Biochemist: What are we starting from, and how does it sit?

The target is the His-Xaa-Ser system protein HxsD from Pedobacter lusitanus: MNLEYNVKLIYSNLCNAMIRNVNNNFYSISFDILQNEDIQVKIILYSYNEDEKNLVEDLMAEFSALEEKNNVLAAILTTDFKELKLRYKIYESTNS

The binder is a nanobody: EVQLVESGGGLVQAGGSLRLSCVASGIDSISSYMAWYRQPPGNERDWVATILRDRTTYADSVKGRFTVSRDNAKNTLYLQMNSLEPEDTATYYCWDFWYDIWGQGTLVTVSS

Structural biologist: The structures and binding effects are model predictions, so experiments might show something different. Numbering runs sequentially along each chain, not by an antibody scheme. The binder's CDR1 and CDR2 lie against a target helix, where binder Arg53 forms salt bridges with Glu57 and Asp58. Framework residues meet the target loop at Asn71 and Leu73, and CDR3 reaches target Val56 and Leu77.

Biochemist: The first candidate combines Ser32Phe, Tyr33Phe, Thr50Asp and Phe97Arg. What do the original residues touch?

Structural biologist: On the target, Ser32 hydrogen-bonds to Glu57, Tyr33 to the Ala75 backbone, Thr50 rests on Ala74, and Phe97 covers Val56, Ala75 and Leu77. Predicted binding is far weaker, with no reliable pose. Charges facing nonpolar surface may hurt, but the replacements can't be separated.

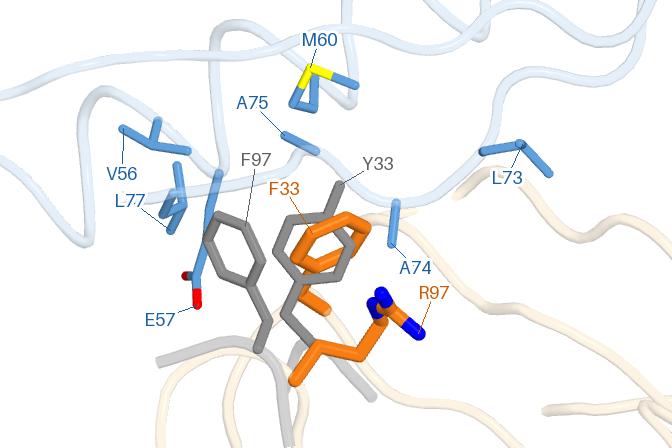
Tyr33Phe and Phe97Arg near target Val56, Ala75 and Leu77, with old side chains gray, new ones orange and target residues blue. Each close-up shows one of several predicted models, with close polar atoms joined by dashes; the text counts only contacts that most of the models share.

Biochemist: What about Arg55Gly?

Structural biologist: Arg55, in CDR2, leans on target Ser64 and Ala65. The replacement is predicted to destabilize the complex greatly, leaving the pose uncertain. Glycine offers no side chain to the helix and may loosen the loop.

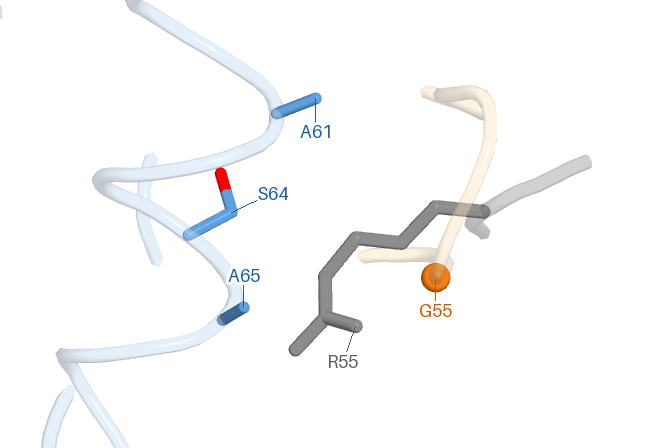
Arg55Gly beside target Ala61, Ser64 and Ala65.

Biochemist: And Leu52Val, also in CDR2?

Structural biologist: Leu52 nestles against target Glu57, Met60 and Ala61. Predicted affinity is higher, and this becomes the working design. Valine keeps those contacts, while binder Arg53 gains hydrogen bonds to target Asn54 and contact with Ala61. The shorter side chain probably lets the loop settle closer.

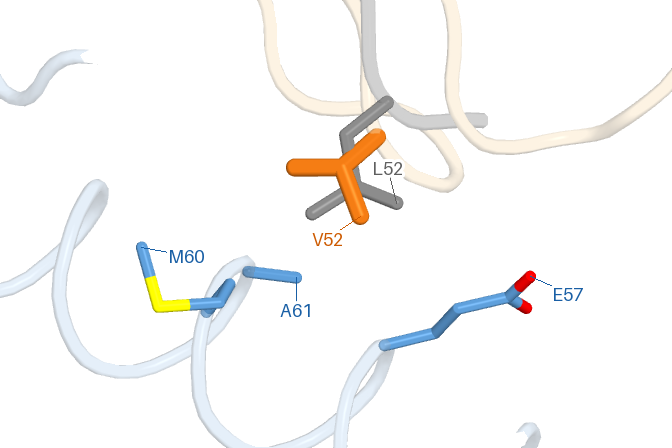
Leu52Val against target Glu57, Met60 and Ala61.

Biochemist: What does Val52Tyr do there?

Structural biologist: Val52 occupies that same helical patch. With tyrosine, predicted binding is much weaker and no convincing pose emerges. The ring is likely too large for the space.

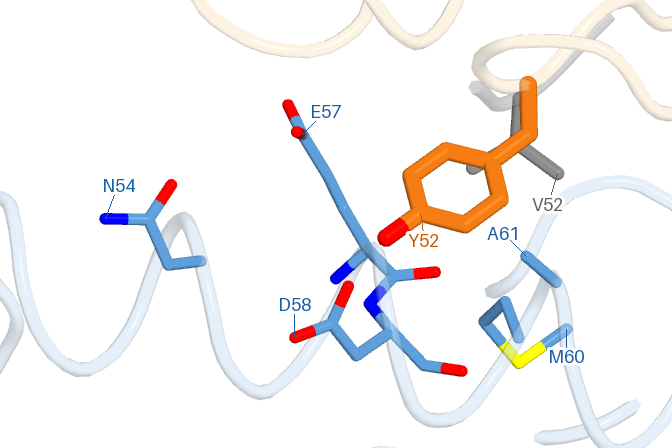
Val52Tyr, overlaid on the earlier pose, near target Glu57, Met60 and Ala61.

Biochemist: How does Arg55Thr fare?

Structural biologist: Arg55 now touches target Ala61 and Ala65. Threonine is predicted to stabilize the complex and is carried forward. It contacts both, plus target Ser64, and hydrogen-bonds to the Ala61 backbone. A short hydroxyl-bearing side chain seems to grip the helix in a way glycine cannot.

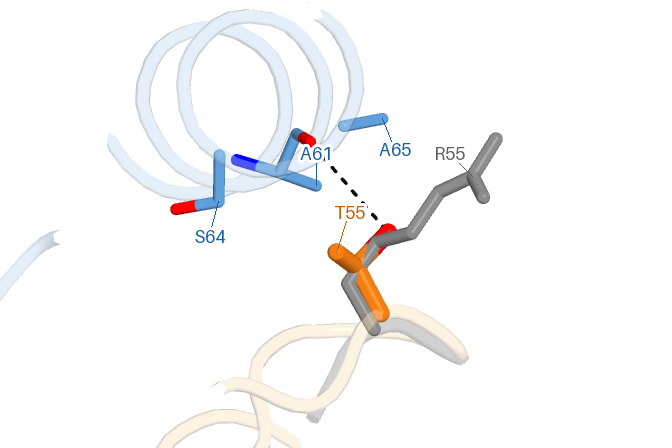
Arg55Thr beside target Ala61, Ser64 and Ala65.

Biochemist: Next come Tyr33Ile, Thr57Leu, Tyr58Gln and Phe97Leu together.

Structural biologist: Binder Tyr33, Thr57 and Tyr58 hydrogen-bond to the target loop at Ala75, Val72 and Asn71 respectively, and Phe97 covers its nonpolar patch. Predicted affinity is far lower, without a trustworthy pose. Losing polar anchors may contribute, though no single replacement can be blamed.

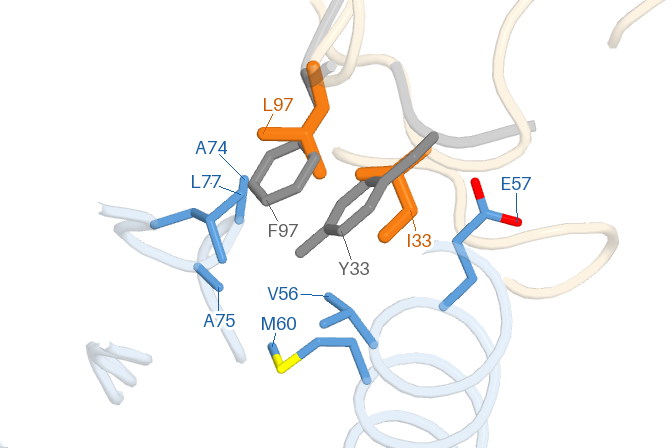
Tyr33Ile and Phe97Leu, overlaid on the earlier pose, near target Met60, Ala75 and Leu77.

Biochemist: What about Asp100Gln in CDR3?

Structural biologist: Asp100 has no lasting contact with the target. Even so, predicted binding is weaker. Glutamine grazes target Tyr48 and Leu77, while binder Trp98 shifts from Val56 and Glu57 toward Leu45 and Glu52. The aspartate may help shape the loop.

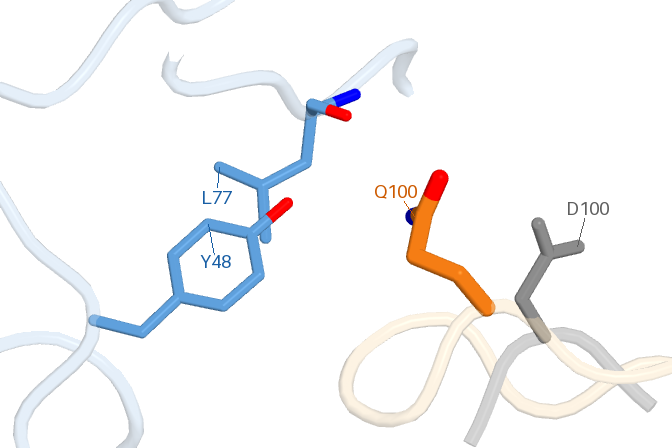
Asp100Gln near target Tyr48 and Leu77.

Biochemist: And Ser32Gly in CDR1?

Structural biologist: Ser32 hydrogen-bonds to target Glu57. This candidate is predicted to destabilize the complex. Glycine only brushes Glu57, and binder Trp98 also loses its hydrogen bond there, so the acid probably lacks partners. Binder Thr50 slips off target Ala74 too.

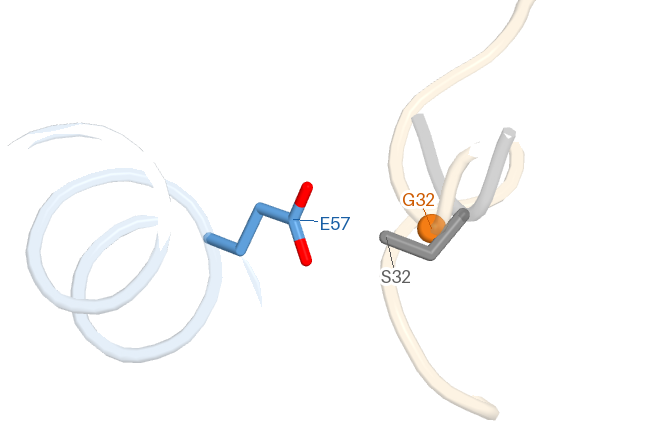
Ser32Gly beside target Glu57.

Biochemist: What happens with Phe97Val?

Structural biologist: Phe97 spans target Val56, Ala75 and Leu77. Predicted affinity is about the same, so the working design stands. Valine touches target Ala74 and Leu77, and binder Tyr33 picks up Val56 and Ala75, perhaps compensating for the missing ring.

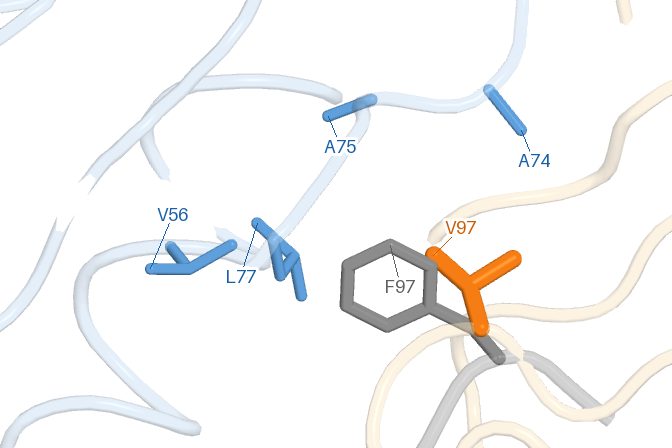
Phe97Val among target Val56, Ala74, Ala75 and Leu77.

Biochemist: And Phe97Ser?

Structural biologist: It replaces the same ring on the same patch, and predicted binding is far weaker. Serine hardly reaches target Tyr48 and Leu77, and binder Ser32 and Trp98 lose their hydrogen bonds to Glu57. Tyr33 extends its contacts as before, so the difference may be that this position needs nonpolar bulk.

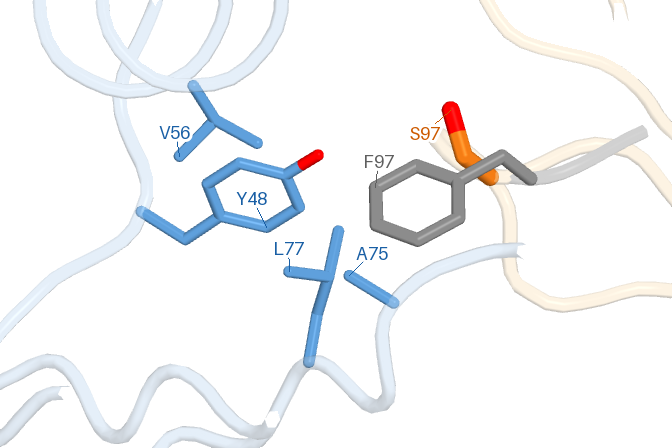
Phe97Ser near target Tyr48, Val56, Ala75 and Leu77.

Biochemist: What does Tyr33Phe do alone?

Structural biologist: Tyr33 lies on target Glu57, Met60 and Ala74 and hydrogen-bonds to the Ala75 backbone. The replacement is predicted to destabilize the complex severely, with no dependable pose. Only the hydroxyl is removed, which suggests that its bond anchors the binder. That loss could also suffice to explain the first candidate.

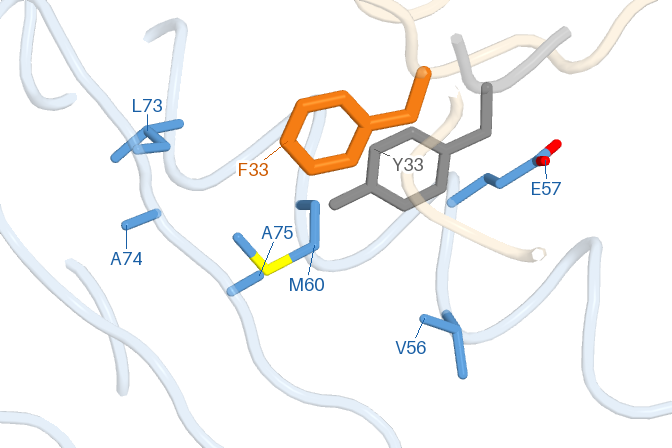
Tyr33Phe among target Glu57, Met60, Ala74 and Ala75.

Biochemist: Now Ser32Gly, Thr50Ile, Tyr58Asn and Phe97Val in combination?

Structural biologist: On the target, Ser32 bonds to Glu57, Thr50 touches Ala74, Tyr58 bonds through its backbone to Asn71, and Phe97 covers Val56, Ala75 and Leu77. Predicted affinity is higher, and all four enter the working design. Gly32 now bonds to Glu57 through its backbone, Ile50 covers Leu73 and Ala74, Val97 meets Ala74, and Asn58 skims Asn71. Isoleucine plausibly suits that nonpolar loop, but its effect isn't isolated. Neither Ser32Gly nor Phe97Val helps alone, so context seems to matter.

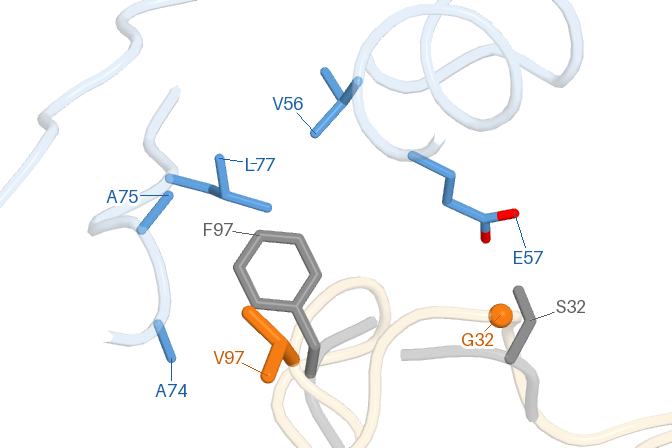
Phe97Val and Ser32Gly near target Val56, Glu57, Ala74 and Leu77.

Biochemist: What about Asn58Phe?

Structural biologist: Binder Asn58 makes only glancing contact with target Asn71. Predicted binding is essentially unchanged, and asparagine stays. Phenylalanine is just as peripheral, which likely explains the tolerance, although binder Thr55 loses some packing.

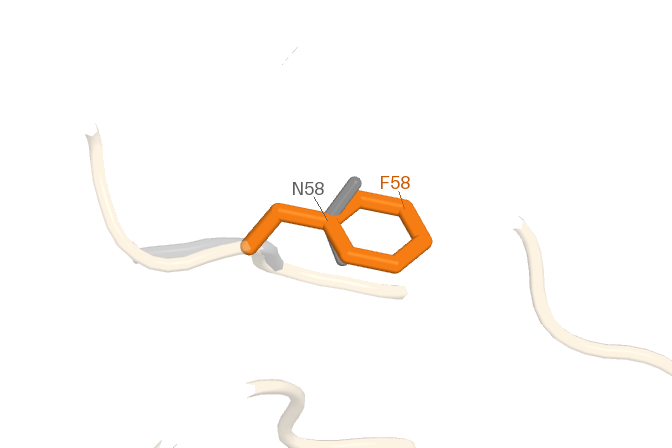
Asn58Phe, with no target residue close enough to draw.

Biochemist: And Tyr99His in CDR3?

Structural biologist: Tyr99 rests against target Lys53. The candidate leaves predicted affinity much as it is and isn't adopted. Histidine makes no steady contact, suggesting that the tyrosine's contributes little.

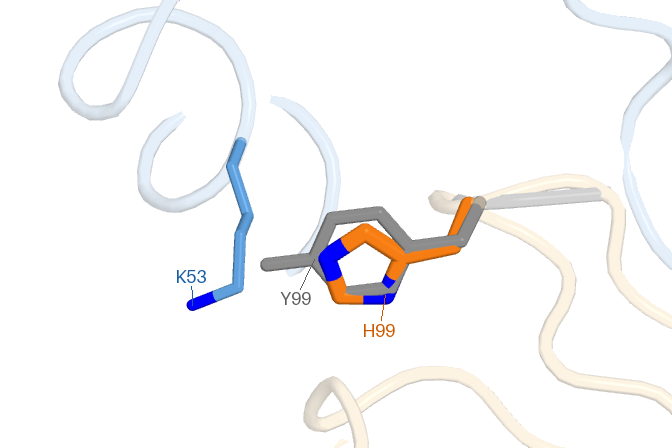
Tyr99His near target Lys53.

Biochemist: How about Tyr33Trp?

Structural biologist: Tyr33 now contacts target Val56, Met60, Ala74 and Ala75, still bonding to the Ala75 backbone. Predicted binding is weaker. Tryptophan also reaches target Glu57 and Leu77 but lacks that hydrogen bond. Broader packing seems to compensate only partly, which may be why it fares less badly than phenylalanine.

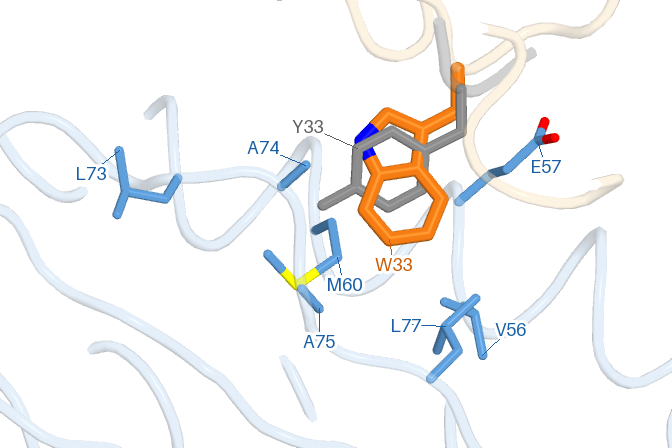
Tyr33Trp among target Val56, Met60, Ala75 and Leu77.

Biochemist: What of Ser31Asn, Ile50Thr, Val52Thr and Tyr99Glu together?

Structural biologist: On the target, Ser31 grazes Lys53 and Glu57, Ile50 covers Leu73 and Ala74, Val52 meets Glu57, Met60 and Ala61, and Tyr99 touches Lys53. The set is predicted to destabilize the complex substantially. Asn31 and Glu99 hold no contact, Thr50 scarcely reaches Ala74, and Thr52 keeps only Glu57. Binder Asp54 also comes near target Asp58. Lost nonpolar packing and charge repulsion are plausible causes, though their shares are unknown.

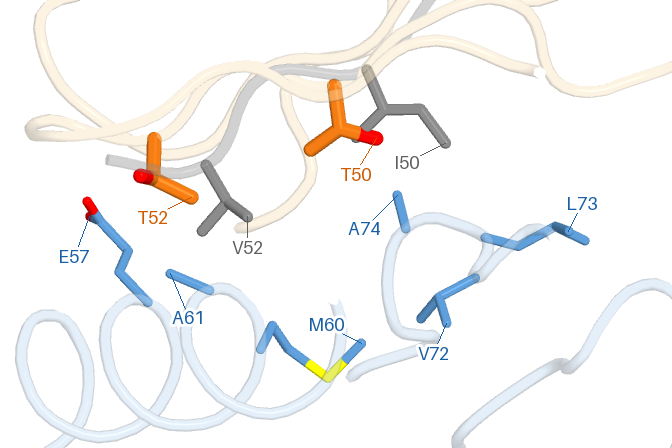
Val52Thr and Ile50Thr near target Met60, Ala61, Leu73 and Ala74.

Biochemist: And Tyr99Asp?

Structural biologist: Tyr99 again starts against target Lys53. Predicted affinity hardly moves, so tyrosine remains. Aspartate forms no stable contact despite the opposite charge, perhaps because this edge is exposed to water.

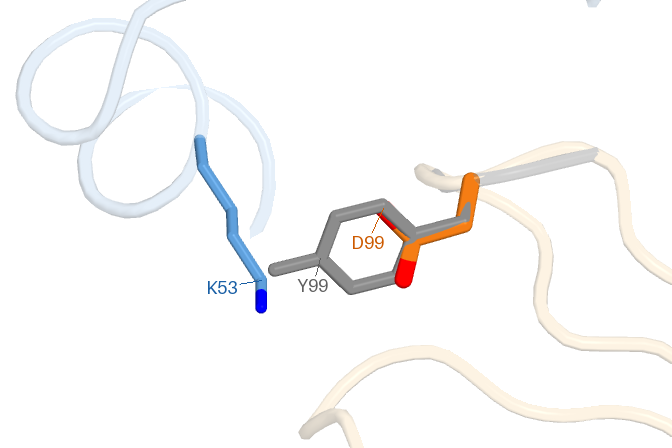
Tyr99Asp near target Lys53.

Biochemist: Which design comes out best overall?

Structural biologist: The one carrying Ser32Gly, Thr50Ile, Leu52Val, Arg55Thr, Tyr58Asn and Phe97Val. Its predicted binding is far stronger than the starting design's, and its interface is modelled with confidence.

Its sequence is: EVQLVESGGGLVQAGGSLRLSCVASGIDSISGYMAWYRQPPGNERDWVAIIVRDTTTNADSVKGRFTVSRDNAKNTLYLQMNSLEPEDTATYYCWDVWYDIWGQGTLVTVSS

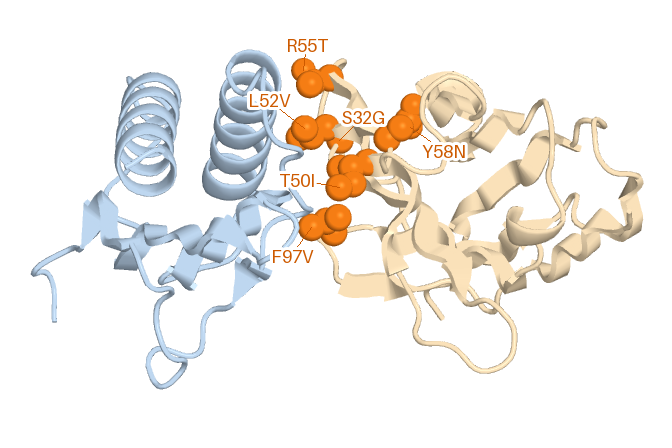
The final complex, with the target pale blue, the binder pale orange and the side chains that differ from the start as orange spheres.

Biochemist: So what does this target want from a binder?

Structural biologist: The predictions favor tyrosine at binder position 33, bridging the target's helix and loop and bonding to the Ala75 backbone. They favor compact valine at 52 against target Met60 and Ala61, threonine at 55 bonding to the Ala61 backbone, and a nonpolar side chain at 97. Isoleucine at 50 and glycine at 32 have support only in combination.

Binder Arg53, paired with target Glu57 and Asp58, and Trp98, spread over target Val56 and Leu77, also carry the modelled interface, as do framework contacts with target Asn71, though none is varied. Binder positions 58 and 99 look tolerant. The predictions argue against replacing binder Tyr33, and against a large ring at 52, glycine at 55, serine at 97 and glutamine in place of Asp100.